Shaping a minibinder against a Bacteroidota GDSL-like lipase/acylhydrolase

The binder covers a patch of this GDSL-like lipase/acylhydrolase formed mainly by a helix and the loop that follows it, where nonpolar and aromatic side chains lie among charged ones. The 80-residue minibinder meets it with its second, third and fourth helices and their connecting loops. All structures and binding outcomes here are computational estimates, and none has been measured.

Target sequence: MKHLGFFLLIILVSWQHGCNSETDQTDMQTMKYLALGDSYTIGERVSEQKRFPVQLVDTLRVYWLDVNDPEIIATTGWTTDELAAGIEEANITGPYDLVTLLIGVNNQYRGRSVENFREEYVELLEQAIAFAGGHPEKVVVISIPDWGVTPFAEGRDREQIAQEIDAYNAAKMEETMEKGVSFINVTPISRQAAEQPELIAEDGLHPSGAMYKLWVDLMFNEAKAAITFNP

Starting binder: MSRFSDEEILALSDEDAIAIFREAGLGAQAGFRAFRRWAAERGLDEQDDPREMLIAVRQFADENPDVRERFDEVIERRLR

The predicted pose of the binder on its target:
Amino acid sequence: MKHLGFFLLIILVSWQHGCNSETDQTDMQTMKYLALGDSYTIGERVSEQKRFPVQLVDTLRVYWLDVNDPEIIATTGWTTDELAAGIEEANITGPYDLVTLLIGVNNQYRGRSVENFREEYVELLEQAIAFAGGHPEKVVVISIPDWGVTPFAEGRDREQIAQEIDAYNAAKMEETMEKGVSFINVTPISRQAAEQPELIAEDGLHPSGAMYKLWVDLMFNEAKAAITFNP
Amino acid sequence: MSRFSDEEILALSDEDAIAIFREAGLGAQAGFRAFRRWAAERGLDEQDDPREMLIAVRQFADENPDVRERFDEVIERRLR
Repeated sequence: MKHLGFFLLIILVSWQHGCNSETDQTDMQTMKYLALGDSYTIGERVSEQKRFPVQLVDTLRVYWLDVNDPEIIATTGWTTDELAAGIEEANITGPYDLVTLLIGVNNQYRGRSVENFREEYVELLEQAIAFAGGHPEKVVVISIPDWGVTPFAEGRDREQIAQEIDAYNAAKMEETMEKGVSFINVTPISRQAAEQPELIAEDGLHPSGAMYKLWVDLMFNEAKAAITFNP
Repeated sequence: MSRFSDEEILALSDEDAIAIFREAGLGAQAGFRAFRRWAAERGLDEQDDPREMLIAVRQFADENPDVRERFDEVIERRLR
């Protein structure tokens, strides 16, 4: 079917009014996605195919979006300051068409104050916006899941963990909304793992691939709007 | 050649269609770009419906035995 290629070229030319180098690049270029976080982003205990950034890109491709595999700056155990150091070490410059940020559980786990987290989180949020070419519309923040419902939290005060996670997320949401960035609240769905063991990985703590799929379902429309945002 | 008709694919939920695409390996970068190149050579336009995407993938699978094998395995599991 060799003659159909000519119609495709004609259609592309007829759809582009007013050549703009930035518009032309966006329309015809591969999209870049940066995922910033910790174990919930690197996918501790799940295969690479099951980590939420990879599942998100796989789903975006269903809608014909030509997105690179995600660039991931995340390590199990990272707090806000450790993620900031990891970003500096990676020496990336952007711009990215989508940036996700999920951080803070390890600040809570280590007993750091909400106010210290808020300060360091705001710095990371500003970096995420800068990597997104200065466009808050291209950034998606994910809430901290409640690890207190998992088997790993056995012997811990689950209600106190829930309250602390909620306090961290309240600060996170407030700062995120003030910057005009989308906030995806996965925390309620993370709590469903209390009654659905298939939502927890074999270590009894980290999300399974099935849980990450539920997070992707929640964020998909916002992530698609973000990566396709045309400034 | 696929054992599943257009009518069967079009009856899938959005969720099942998305899952079949991903589980058949076309979510991975190399597979997706091979499919996109194949589609462009045939003048196939982008689709905003996951089921229409799968119909195009099935046509691609007709020319690609590895994709065919995975596609048939996954969709059979979802249609049972």

Each candidate is compared with the parent sequence, meaning the best binder so far.

What does p.Gly27Ala do in the loop before the binder's third helix?

Prediction: It is expected to enhance affinity and joins the parent sequence. Ala27 keeps the backbone hydrogen bond to target Arg61 and adds contact with target Asp58, suggesting that its methyl group fills a small gap.

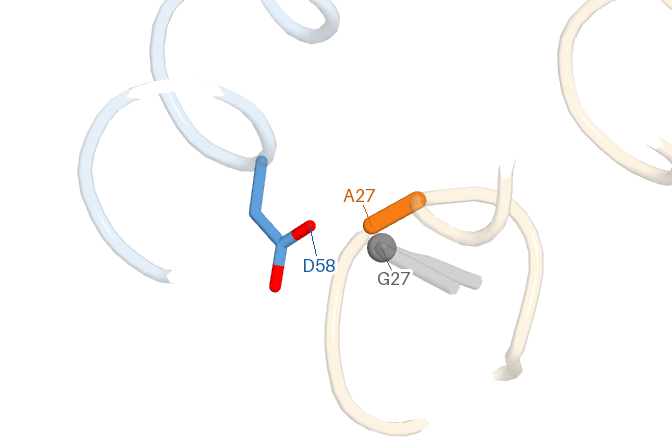
The p.Gly27Ala site beside target Asp58, with the old residue gray, the new one orange and the target blue. In every panel, a dashed line is a polar contact in that particular model; the discussion ignores those that don't recur across predictions.

How does p.Phe32Asp fare in the third helix?

Prediction: It is expected to reduce affinity. Phe32 lies against target Arg61, Trp64, Leu65 and Asp66, whereas aspartate finds no lasting partner and the binder shifts. A short, charged group probably cannot replace that broad aromatic surface.

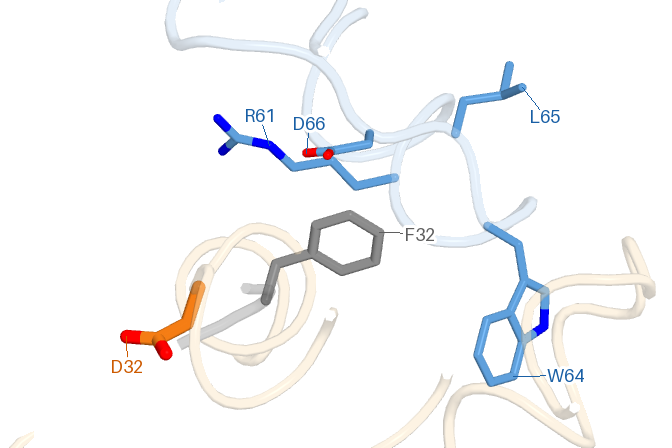
The p.Phe32Asp site with target Arg61, Trp64, Leu65 and Asp66.

Back in the loop, what follows from p.Ala27Tyr?

Prediction: Modelled affinity falls sharply. Tyrosine loses both the contact with target Asp58 and the backbone hydrogen bond to target Arg61. The position seems to suit a methyl group but not a bulky ring.

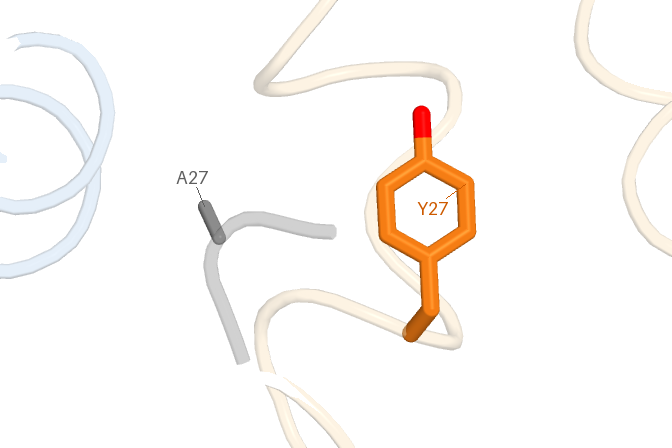
The p.Ala27Tyr site, with the old binder overlaid on the new pose.

What happens with p.Arg22Gln in the second helix?

Prediction: It is predicted to be harmless, but brings no gain and is not kept. Arg22 forms a salt bridge with target Asp58, touches target Gln55 and hydrogen-bonds to the backbone of target Gln49. Glutamine merely rests against Asp58, so those extra interactions appear dispensable.

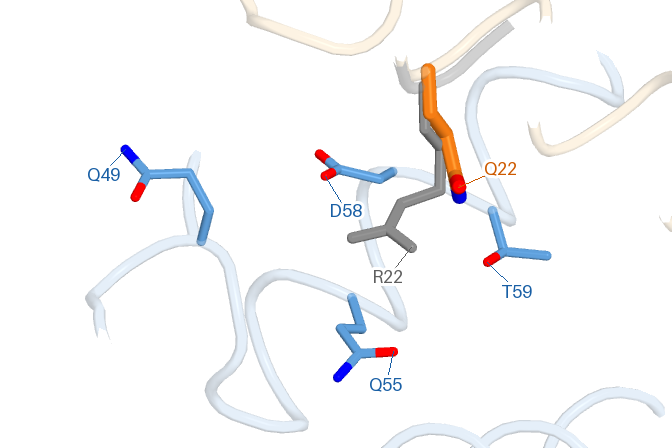
The p.Arg22Gln site with target Gln49, Gln55, Asp58 and Thr59.

How does the binder respond to p.Phe32Lys?

Prediction: The replacement is predicted to be very harmful. The ring's contacts with target Arg61 and the Trp64 loop give way to a complex that cannot be modelled reliably. With either charge faring poorly here, the missing ring is the likely cause.

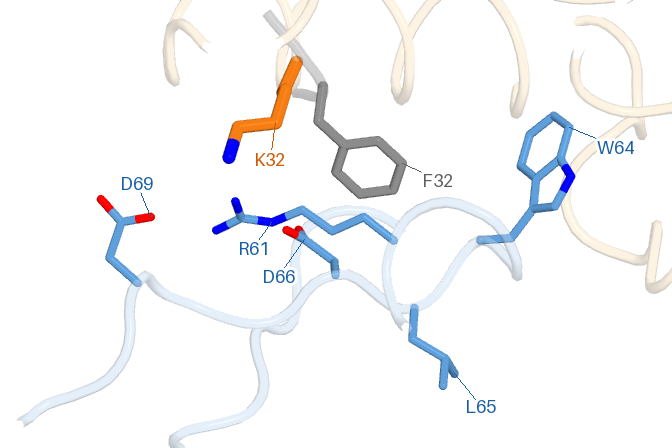
The p.Phe32Lys variant overlaid on the earlier pose, near target Arg61, Trp64, Leu65 and Asp66.

What about p.Arg33Val, one position along the third helix?

Prediction: A large drop in affinity is expected. Arg33 makes a salt bridge with target Asp66 and a hydrogen bond with target Asn68. Valine's short, nonpolar side chain can supply neither, which may be why no dependable binding arrangement emerges.

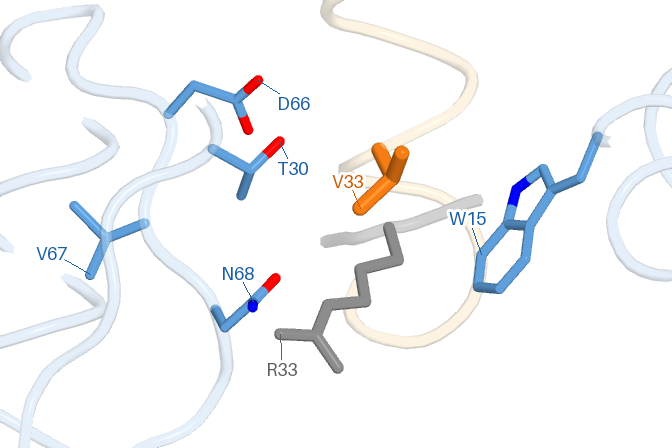
The p.Arg33Val site with target Asp66, Val67 and Asn68.

What comes of combining p.Ile18Met, p.Arg33Tyr, p.Glu46Gln and p.Asp48Glu?

Prediction: The set is expected to reduce affinity greatly, and the binder's placement becomes uncertain. In the parent sequence, second-helix Ile18 touches target Thr59 and Val62, while loop residues Glu46 and Asp48 meet target Trp64 and Lys224, respectively. Losing Arg33 could explain the result, but this candidate isolates no single replacement.

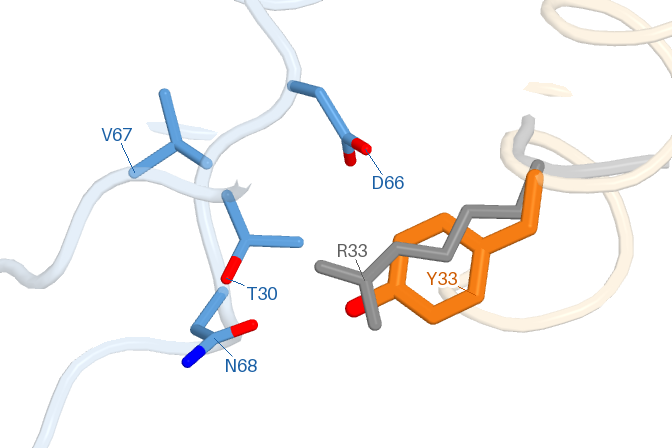
The p.Arg33Tyr site overlaid on the earlier pose, near target Asp66, Val67 and Asn68.

How do p.Ile18Val, p.Phe32Leu, p.Phe35Trp and p.Pro50Val fare together?

Prediction: They are predicted to be very harmful, leaving no trustworthy model of the complex. The original residues, spread over three helices, cover the target around Val62, Tyr63 and Trp64. All the replacements remain hydrophobic, so shape probably matters, though their individual effects are unknown.

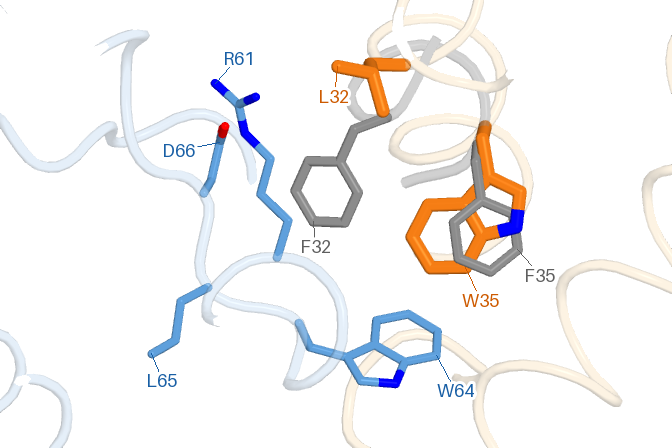
The p.Phe32Leu and p.Phe35Trp sites overlaid on the earlier pose, near target Arg61, Trp64, Leu65 and Asp66.

What does p.Arg22Ile do in the second helix?

Prediction: It is predicted to be helpful and is carried forward. Isoleucine gives up arginine's salt bridge and hydrogen bond but still leans on target Asp58, and the binder shifts. Since glutamine makes no difference, the benefit may come from a compact nonpolar shape rather than from removing the charge.

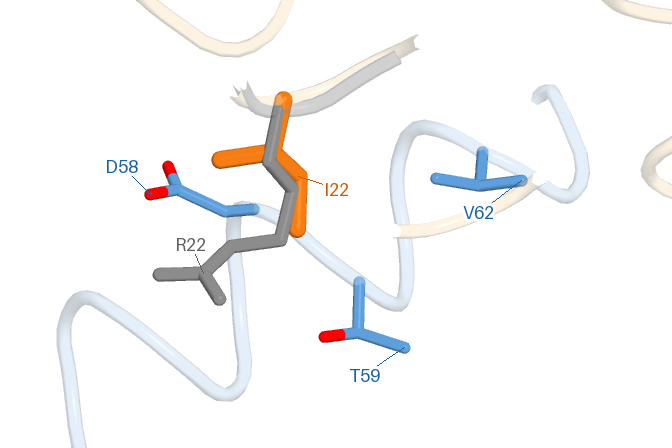
The p.Arg22Ile site with target Asp58, Thr59 and Val62, the old binder overlaid on the new pose.

What results from p.Phe4Tyr, p.Leu44Tyr and p.Gln47Ser in loops, together with p.Met53Ala in the fourth helix?

Prediction: This candidate is expected to enhance affinity and becomes the parent sequence. Binder positions 4 and 44 have no persistent target contact before or after. Ser47 only grazes target Trp64, where Gln47 made a backbone hydrogen bond, and Ala53 keeps methionine's contact with Trp64 but not with target Val62. The binder resettles, bringing its Ile22 against Val62 while some other contacts lapse. These changes do not clearly explain the gain, and no one replacement can be credited.

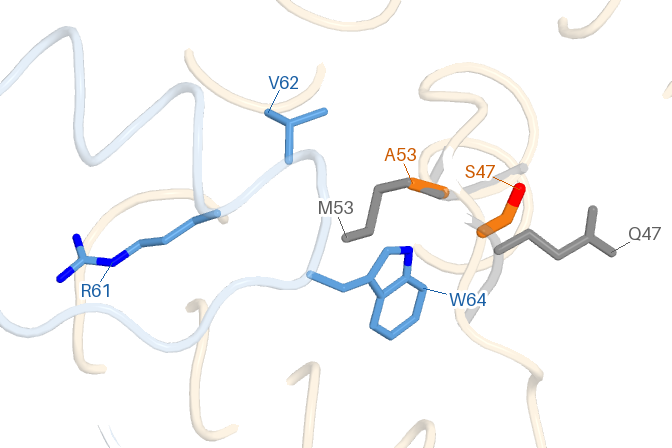
The p.Met53Ala and p.Gln47Ser sites with target Arg61, Val62 and Trp64.

How does p.Arg33Asn fare in the third helix?

Prediction: Much weaker binding is expected. Asparagine holds neither target Asp66 nor Asn68, and the binder moves. Although polar, it lacks arginine's charge and probably its reach.

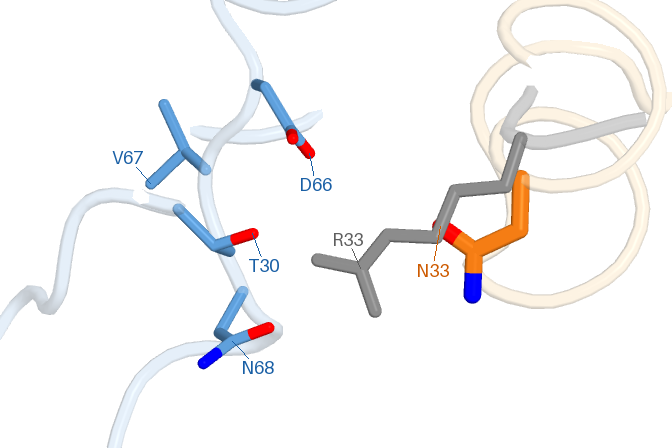
The p.Arg33Asn site with target Asp66, Val67 and Asn68.

What is the effect of p.Glu41Ala, further along that helix?

Prediction: It is predicted to be very harmful. Neither glutamate nor alanine touches the target consistently, so the contacts leave this result unexplained.

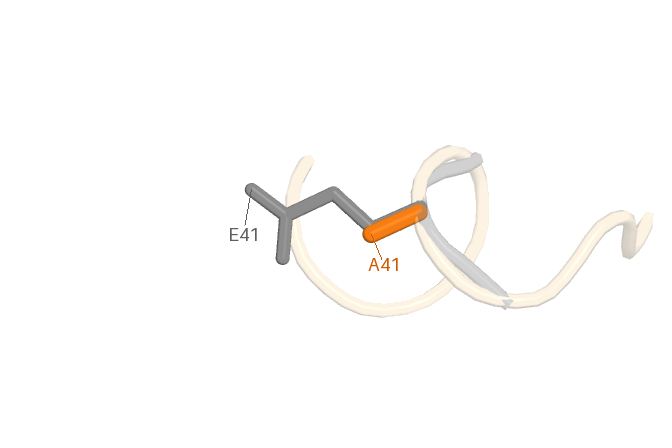
The p.Glu41Ala site, with the old binder overlaid on the new pose.

What happens with p.Arg33Lys?

Prediction: It is expected to reduce affinity greatly. Lysine preserves the salt bridge to target Asp66 but loses the close packing against it and the hydrogen bond to target Asn68. Charge alone seems insufficient, whereas arginine's flat guanidinium group can engage both partners.

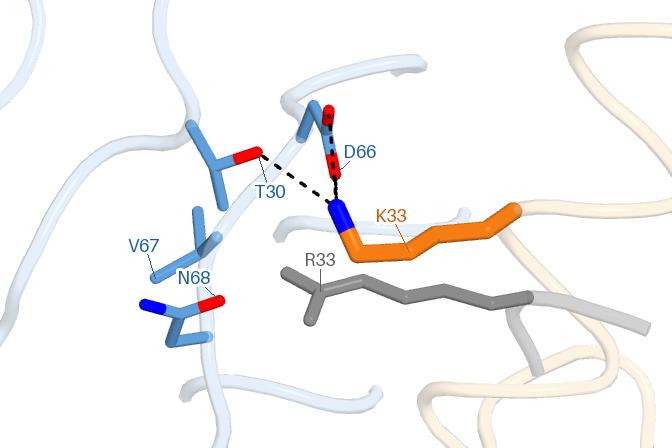
The p.Arg33Lys site with target Asp66, Val67 and Asn68.

What does p.Ile18Tyr bring to the second helix?

Prediction: Computed affinity drops steeply. Ile18 nestles against target Val62 and Tyr63, but with tyrosine the binder cannot be placed with confidence. The larger ring may crowd this spot.

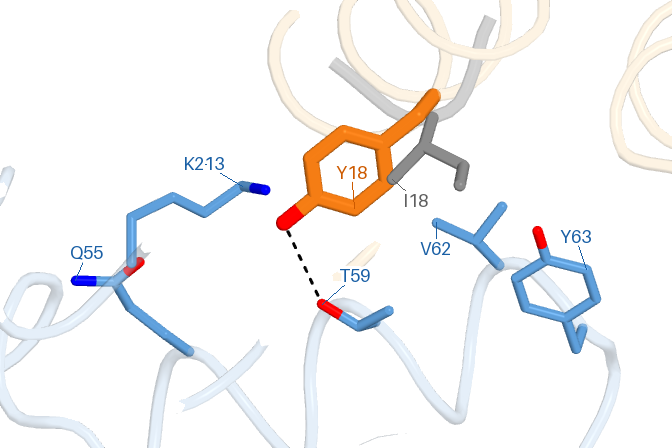
The p.Ile18Tyr site with target Thr59, Val62, Tyr63 and Lys213.

How do p.Gln29Asn, p.Arg36Val and p.Ala39Met in the third helix combine with p.Ala56Ser in the fourth?

Prediction: Together they are predicted to be very harmful, with no convincing bound arrangement. Binder Gln29 normally hydrogen-bonds to target Arg61 and the backbone of target Asp69. The other original residues surround target Trp64, with Arg36 also bonding to its backbone. Lost reach or disturbed packing could be responsible, but the effects cannot be separated.

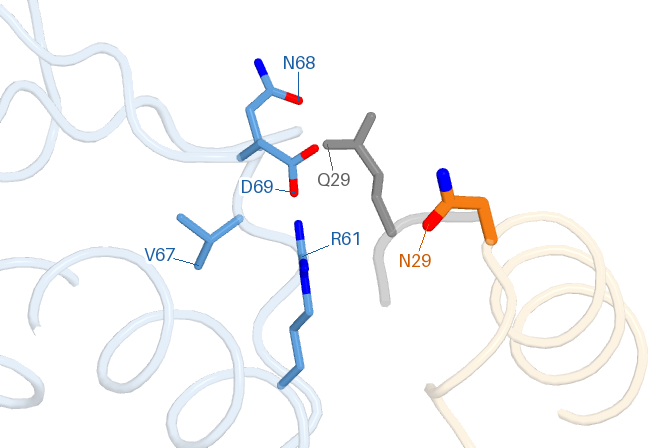
The p.Gln29Asn site overlaid on the earlier pose, near target Arg61, Asn68 and Asp69.

The best design carries p.Phe4Tyr, p.Arg22Ile, p.Gly27Ala, p.Leu44Tyr, p.Gln47Ser and p.Met53Ala. It is predicted to bind far better than the starting binder, with a confidently modelled interface.

Final binder: MSRYSDEEILALSDEDAIAIFIEAGLAAQAGFRAFRRWAAERGYDESDDPREALIAVRQFADENPDVRERFDEVIERRLR

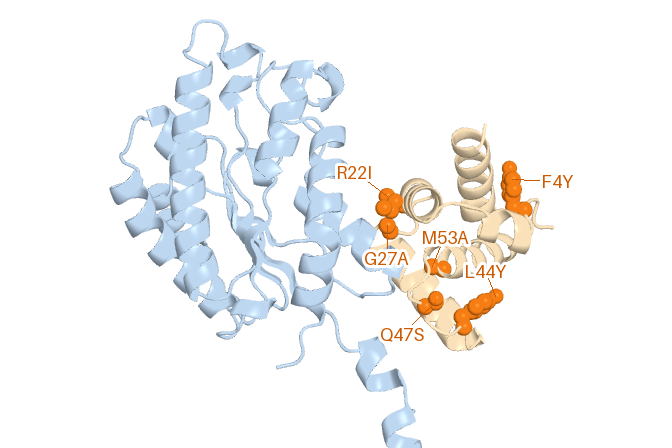
The final complex, with the target pale blue, the binder pale orange and the changed side chains as orange spheres.

For this target, the predictions favor a binder with an aromatic Phe32 lying across target Arg61 and the Trp64 loop, and Arg33 engaging both target Asp66 and Asn68. They also favor a small alanine at binder position 27 and isoleucines at 18 and 22, against the target helix bearing Asp58, Val62 and Tyr63. Binder Gln29 supplies hydrogen bonds, and binder Phe35, Arg36, Ala39, Ala53 and Ala56 surround target Trp64, although these positions are tested only in combinations. The predictions argue against charge at binder position 32, bulky rings at 18 or 27, replacing Arg33 even with lysine, and assuming that a residue outside the interface, such as binder Glu41, is free to change.